Client: How does a nanobody grip a helical surface where leucines and a valine sit among glutamates, arginines and glutamines?

Consultant: It has to cover the greasy side chains without leaving the polar ones cut off from both water and hydrogen-bonding partners.

Client: The target is an HTH LysR-type domain-containing protein from Pseudomonadota: MDTKWLEDFVSLAETRSFSRSAQLRHITQSAFSRRIQSLEAWAGTDLINRSSYPTTLTPAGEVLHAKALELLQSLQSIKSEMKDEHDPKSDNHPA

The starting nanobody, numbered sequentially rather than by an antibody scheme, is: QVQLVESGGGLVQPGRSLRLSCAASGYLLDILTRAWYRQAPGKQRELVASITADGITDYADSVKGRFTISRDNGKNTVYLQMNSLKPEDTAVYYCNVRNYNYWGQGTQVTVSS

This is the structural model for those sequences.
């Protein structure tokens, strides 16, 4: 699972439009749709109700959306902590 | 963690203008809808204006035509231009990420007649 798929999903929940979200994410609509499908494959169920207009979330999609942004914030915080530990001025270590 | 900081509030006379700013830090805010709410003494917090990532705006009827929301994606900052201020606009103004529990500390706007 790629965290970019979660970001795409959050965008889709905001815009309710595949085309608008693809534009915001700076990829083609077909690439965007494929990344959402990859997230659904990982989840083992549909997350998006594609027959509705505007686009809505399935019940499983609502469960994921309730946590998605919080998870992404936590991952970004962890990445920032790891960058702080990788100081470019780190001493060499004799091995 | 998302952090939102409002600024630009103050005391002004009716008919004057103020511009509020909301500086934000946090992940993925550029794809989220940003909003201004206000809370007058003894009243519930109410939506004033919102702006989507691609610039679609919405306004409360009471402020339409007088207030303008905008965003600067490069600075991760949202603005509320408040023109033709009235005493009923007196409130604490909060910025928010729409539909999420991320709030600033608020900035006081007082319009004294």
């Amino acid at each position: 699972m790629d965290t970019k798929w979660l970001e795409d999903f959050v965008s889709l929940a905001e815009t309710r439009s595949f085309s608008r979200s693809a534009q915001l994410r700076h990829i083609t609509q077909s690439a965007f749709s494929r990344r959402i499908q990859s997230l659904e494959a990982w989840a083992g169920t549909d997350l998006i109700n594609r027959s509705s207009y505007p686009t809505t979330l399935t019940p499983a999609g609502e469960v994921l959306h309730a946590k998605a942004l919080e998870l992404l914030q936590s991952l970004q915080s962890i990445k920032s902590e790891m960058k702080d530990e990788h100081d470019p001025k780190s001493d060499n270590h004799p091995a | 963690q998302v952090q939102l900081v409002e600024s630009g509030g103050g005391l002004v006379q009716p008919g004057r203008s103020l511009r509020l700013s909301c500086a934000a830090s946090g992940y993925l805010l550029d794809i989220l809808t940003r909003a201004w709410y206000r809370q007058a003494p003894g009243k519930q917090r109410e939506l004033v204006a919102s702006i989507t990532a691609d610039g679609i705006t919405d306004y409360a009827d009471s402020v339409k035509g007088r207030f303008t929301i905008s965003r600067d994606n490069g600075k991760n900052t949202v603005y509320l231009q408040m023109n033709s201020l009235k005493p009923e606009d007196t409130a604490v103004y909060y910025c928010n990420v729409r539909n999420y529990n991320y709030w600033g500390q608020g900035t006081q706007v007082t319009v004294s007649s």

Consultant: Every structure and outcome here is computed, with nothing measured in an assay. We compare each design with the best so far, which we call the working design.

Client: In the binder's CDR1, I31 rests against target V10 and S11, while T33 hydrogen-bonds to target E14, both through a backbone bond and through a second link. With I31V+T33R, is predicted binding tightened or loosened?

Consultant: Loosened, by the look of it. V31 reaches only S11, and R33 keeps just the backbone bond. Arginine's charge seems no replacement for threonine's well-placed hydroxyl, though the shorter valine may share the blame.

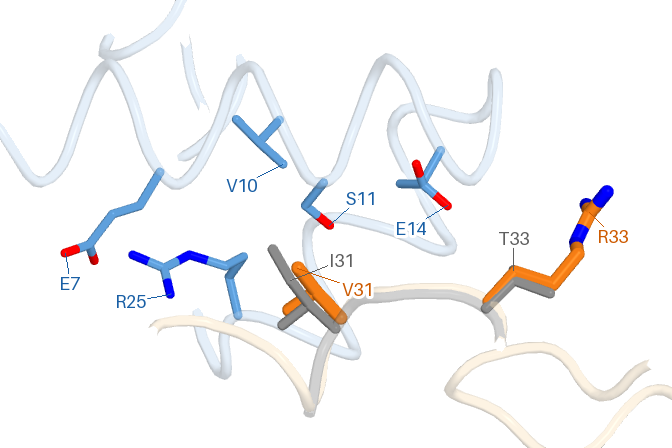
I31V+T33R near target V10, S11 and E14, with old side chains gray, new ones orange and target residues blue. In every panel, a dashed line is a polar contact in that particular model; only those that persist from model to model count as bonds in the text.

Client: Y27, also in CDR1, lies against target E7, L72 and Q76, hydrogen-bonding to E7 and, through the backbone, to Q73. How would you describe the predicted impact of Y27D+I31T?

Consultant: Strongly negative, most likely. No reliable binding arrangement emerges. Both substitutions give up hydrophobic surface, and aspartate may also repel E7.

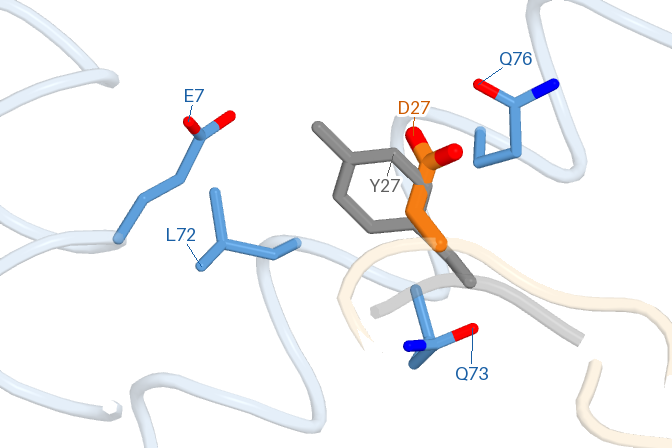
The Y27D substitution with target E7, L72, Q73 and Q76.

Client: CDR1's L32 touches target E14 and L69. Is predicted binding worse or better with L32F?

Consultant: Neither; about unchanged, so the starting sequence stays. F32 meets target V10, L69 and L72, and binder L29 and I31 gain contacts. However, Y27 loses target E7 and framework V2 loses target Q73, so gains and losses may cancel.

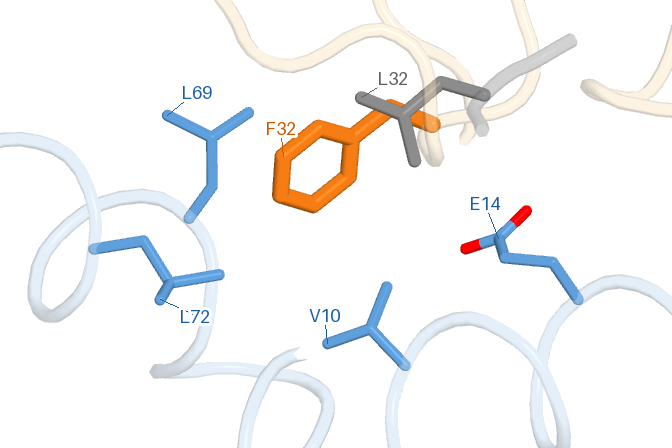
L32F with target V10, E14, L69 and L72.

Client: D30 in CDR1 has no steady contact, and I31 sits against target V10 and S11. What's D30H+I31L likely to do to modelled binding?

Consultant: Likely enhance it, and this becomes the working design. H30 makes no lasting contact either, while L31 shifts to target R25. Leucine may suit that arginine's hydrocarbon stem, or removing a negative charge may help near an acidic helix. I can't separate the effects.

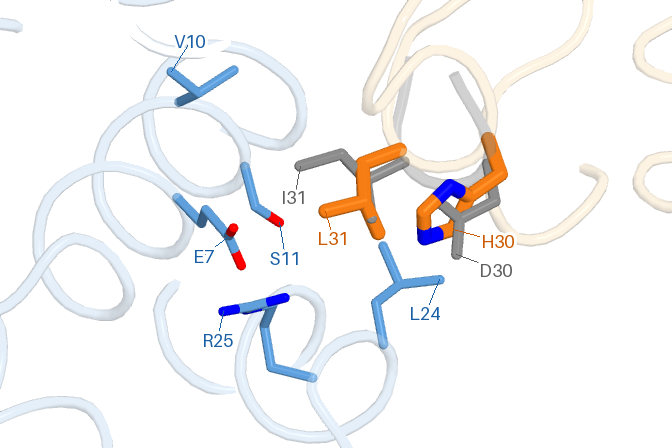
D30H+I31L with target V10, S11 and R25.

Client: L32 still touches target E14 and L69, and T52 in CDR2 only grazes target R20. Will L32M+T52L let the binder engage the target more strongly in the prediction?

Consultant: No, less strongly. M32 adds target V10, L52 still just brushes R20, and binder Y100 gains a bond to target H65's backbone. These contacts don't explain the decline.

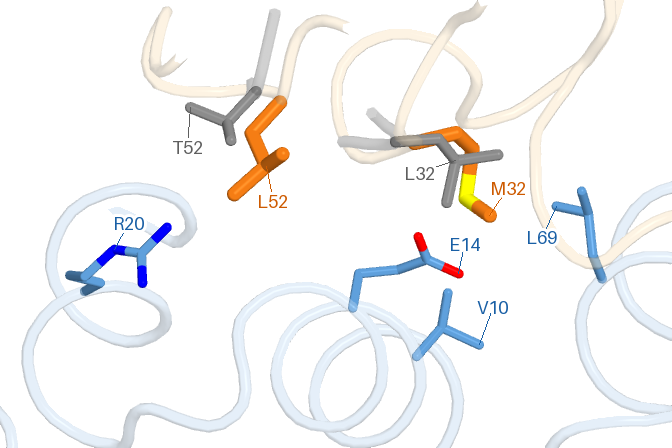
L32M+T52L with target V10, E14, R20 and L69.

Client: CDR1's L28 nestles against target E7, V10 and L69. Y100 in CDR3 hydrogen-bonds to target H65 and leans on L69. Is L28V+Y100P bad news for predicted binding?

Consultant: Yes, very bad news: the binder has no dependable placement. Valine shortens a hydrophobic contact, while proline removes the ring and hydroxyl and constrains the backbone. Either could be responsible.

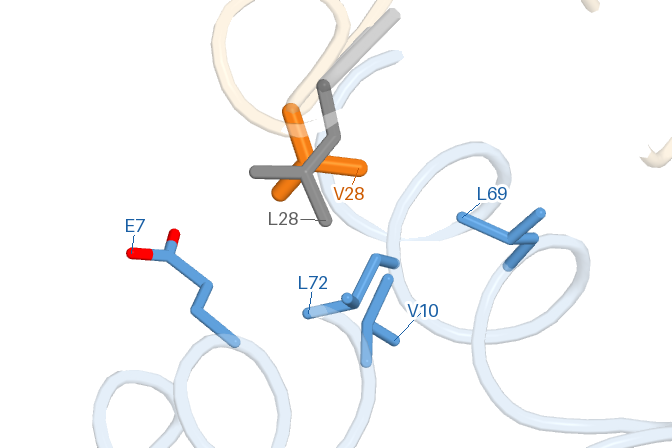
The L28V substitution with target E7, V10, L69 and L72.

Client: Y102 in CDR3 shares target L69 with Y100, the partner of target H65. With Y100F+Y102K, is modelled binding tightened or loosened?

Consultant: Greatly loosened, by the look of it, with no trustworthy complex. Phenylalanine cannot make the hydroxyl's hydrogen bond, and a charged, flexible lysine probably covers L69 poorly.

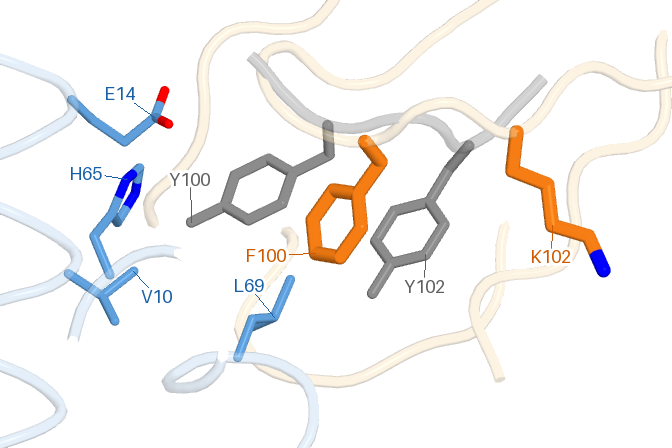
Y100F+Y102K laid onto the earlier design's pose, with target H65 and L69.

Client: Y27 spans target E7, L72, Q73 and Q76, and T33 bonds to target E14. How would you describe the expected impact of Y27R+T33A?

Consultant: Severely negative, most likely. The pose becomes too uncertain to read. Arginine might complement E7, but it lacks tyrosine's aromatic ring, and alanine has no hydroxyl to offer E14.

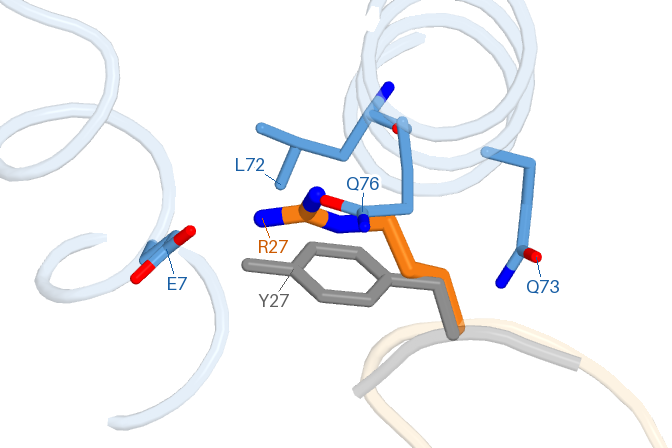
Y27R laid onto the earlier design's pose, with target E7, L72, Q73 and Q76.

Client: G26 in CDR1 skims target Q73, next to Y27 and its contacts from target E7 across to Q76. Is predicted binding worse or better with G26N+Y27H?

Consultant: Far worse, again without a credible arrangement. Histidine's smaller, more polar ring may cover target L72 badly, and replacing glycine may strain the loop.

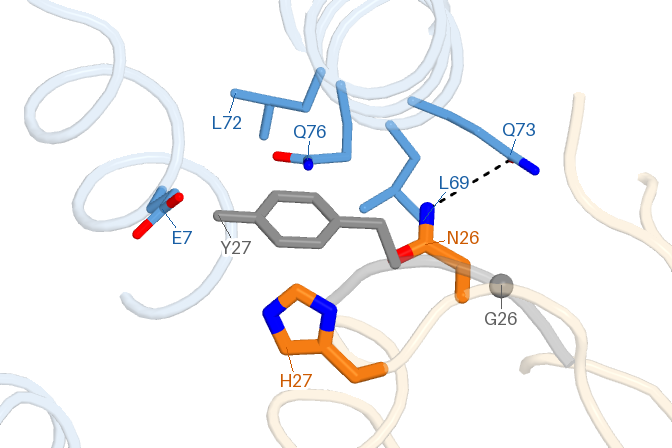
G26N+Y27H with target E7, L72, Q73 and Q76.

Client: Back to the CDR3 tyrosines on target L69, with Y100 bonded to target H65. What's Y100F+Y102F likely to do to modelled binding?

Consultant: Likely diminish it. Both rings stay on L69, and F102 adds target E70, but F100 touches H65 without the hydrogen bond, a plausible cost. This design differs from Y100F+Y102K only at 102 and holds its pose, which implicates lysine in that larger drop.

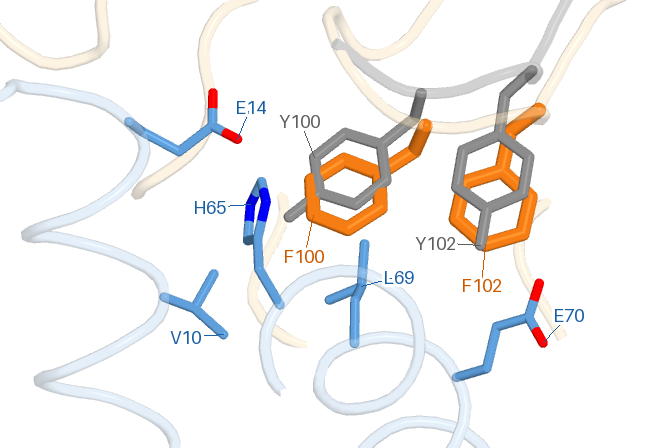
Y100F+Y102F with target H65, L69 and E70.

Client: The working design carries H30 and L31, with L32 against target E14 and L69. Will L32F in this setting make predicted engagement stronger?

Consultant: Yes, stronger, so it joins the working design. F32 bridges target V10, L69 and L72. Binder V2, L29 and V97 close in on L69, although L28 leaves it and Y27 no longer rests on target E7. The larger ring seems to organize a hydrophobic cluster. Since it was neutral before D30H+I31L, its value evidently depends on its neighbors.

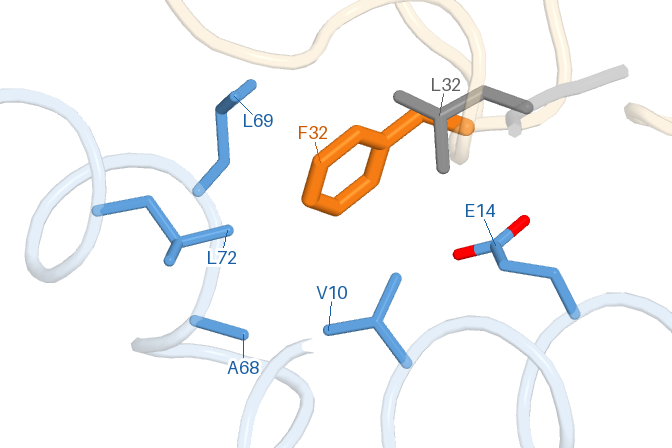
L32F with target V10, A68, L69 and L72.

Client: Y100 now bonds to target H65, including its backbone, and touches target A66 and L69. Y102 also lies on L69. Is Y100Q+Y102R bad news for predicted binding?

Consultant: Yes, it's bad news. Q100 bonds to the backbone at H65 and L69 and still touches L69, and binder F32 gains target A68, but R102 hardly reaches L69. Polar bonds apparently don't repay the lost aromatic cover.

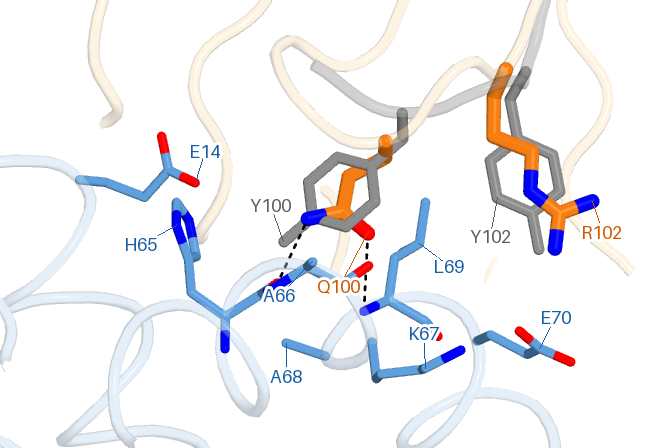
Y100Q+Y102R with target H65, A66, L69 and E70.

Client: G26 has only a glancing contact with target Q73, and Y102 rests on target L69. With G26R+Y102L, is computed binding tightened or loosened?

Consultant: Loosened, by the look of it. L102 keeps L69, R26 brushes target Q76 and S77, and binder L28 gains Q76. But V2 loses L69, and Y27 loses target L72 and its backbone bond to Q73. Replacing glycine may displace CDR1, though leucine could contribute.

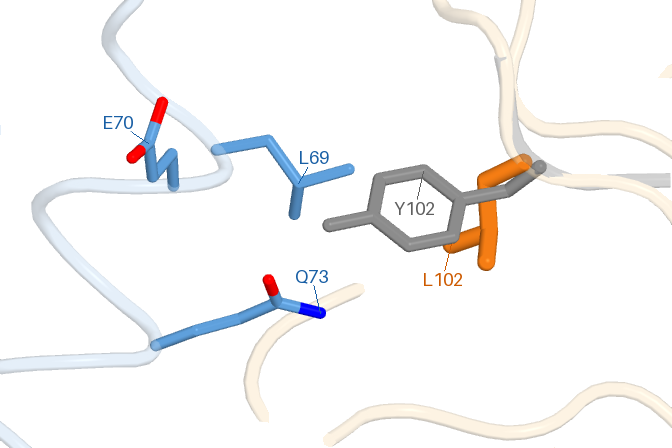
The Y102L substitution with target L69, E70 and Q73.

Client: Y27 now lies on target L72 and Q76 with its backbone bond to Q73, and A53 in CDR2 lightly touches target L24. How would you describe the predicted impact of Y27F+A53V?

Consultant: Negative, most likely. F27 keeps those contacts, and V53 only grazes target T15 and L24. The contacts leave the loss unexplained, and either substitution could cause it.

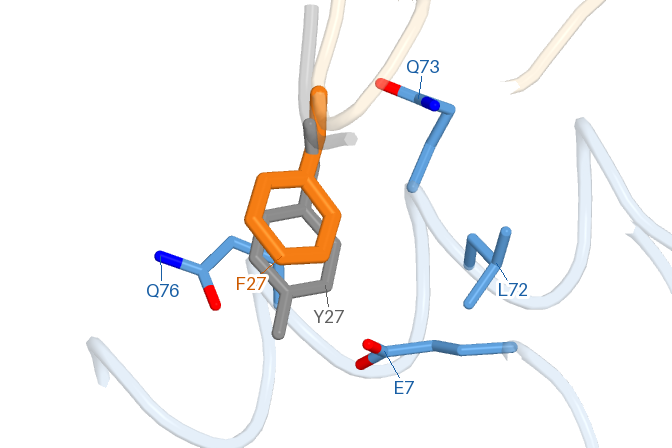
The Y27F substitution with target E7, L72, Q73 and Q76.

Client: F32 bridges target V10, L69 and L72, while A53 is at the edge of target L24. Is modelled binding worse or better with F32L+A53S?

Consultant: Much worse. L32 holds only L69, which binder V2, L29 and V97 all leave. Y27, L28 and L31 recover earlier contacts, apparently without compensating. This fits the ring organizing the cluster, though S53, a polar residue just brushing L24, may add to the cost.

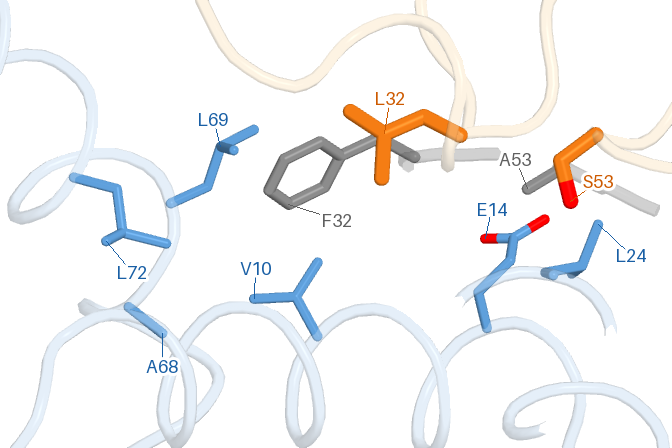
F32L+A53S with target V10, L24, L69 and L72.

Client: Y102 sits against target L69. What's Y102W alone likely to do to predicted binding?

Consultant: Likely diminish it. W102 still meets L69, but binder L29 loses its contact there. The bulkier ring may crowd the cluster instead of enlarging it.

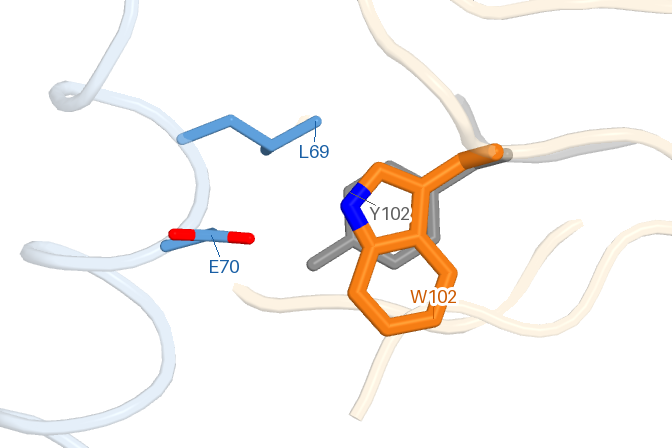
Y102W with target L69 and E70.

Client: In the working design, CDR1's L29 and CDR3's Y102 both touch target L69. Will L29R+Y102W let the binder engage more strongly in the prediction?

Consultant: No, far less strongly, and no convincing complex forms. Y102W alone retains a pose, so the extra damage points to arginine, probably because it brings a charge into the hydrophobic cluster.

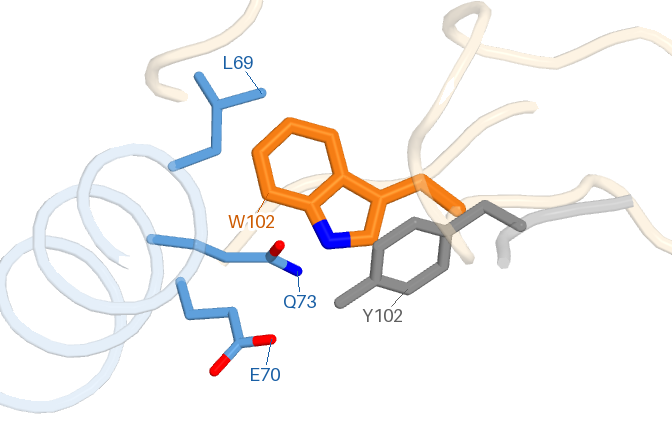
The Y102W substitution from L29R+Y102W, with target L69, E70 and Q73.

Client: L29 rests on target L69, and I56 in CDR2 scarcely reaches target R20. Is L29I+I56W bad news for predicted binding?

Consultant: No, it's good news, and both enter the working design. I29 keeps L69, while W56 settles against R20. Tryptophan's broad ring suits arginine, offering surface for the stem and possibly a cation-pi interaction. That is the clearer contact gain, but isoleucine may help too.

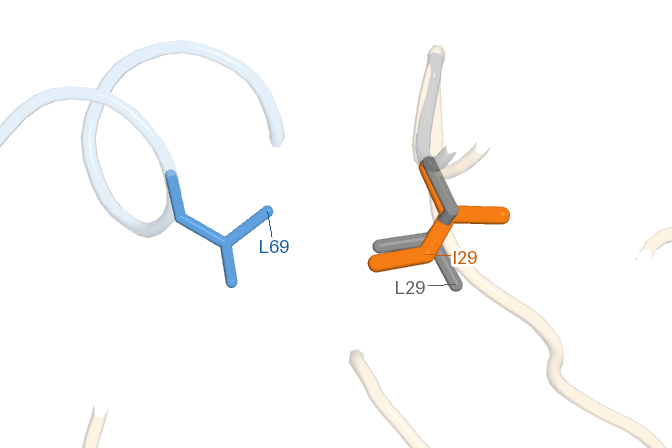
The L29I substitution with target L69.

Client: Which design is best overall?

Consultant: That one, carrying L29I+D30H+I31L+L32F+I56W. It has a confidently modelled interface and is predicted to bind far better than the start: QVQLVESGGGLVQPGRSLRLSCAASGYLIHLFTRAWYRQAPGKQRELVASITADGWTDYADSVKGRFTISRDNGKNTVYLQMNSLKPEDTAVYYCNVRNYNYWGQGTQVTVSS

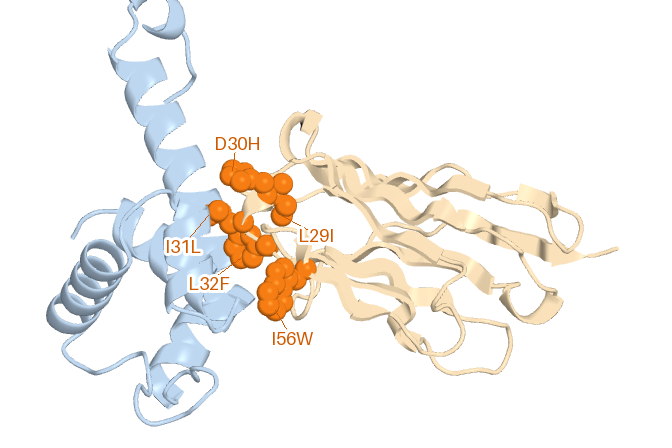
The final complex, target pale blue and binder pale orange, with side chains that differ from the start as orange spheres.

Client: So what does this target want from a binder?

Consultant: The predictions favor a close-fitting hydrophobic cover over target L69 and its neighbors V10 and L72. Binder F32 spans all three, given a suitable loop around it. V2, I29, V97, Y100 and Y102 surround L69, while Y27 and L28 cover L72. Position 29 appears to need an aliphatic side chain, and no design replacing a tyrosine at 27, 100 or 102 comes out ahead.

Around that core, they favor the Y100 hydroxyl for target H65, T33 for target E14, and a small A53 beside target L24. Target R20 takes a salt bridge from binder D54 and the ring of W56. H30 and L31 are favored as a pair, with L31 finally resting on target E7.

The predictions argue against charges at 27, 29 or 102, tryptophan at 102, and giving up G26 or shortening L28, although much of that evidence comes from paired substitutions. Above all, they favor side chains that fit together around target L69 over ones that add a contact by displacing a neighbor.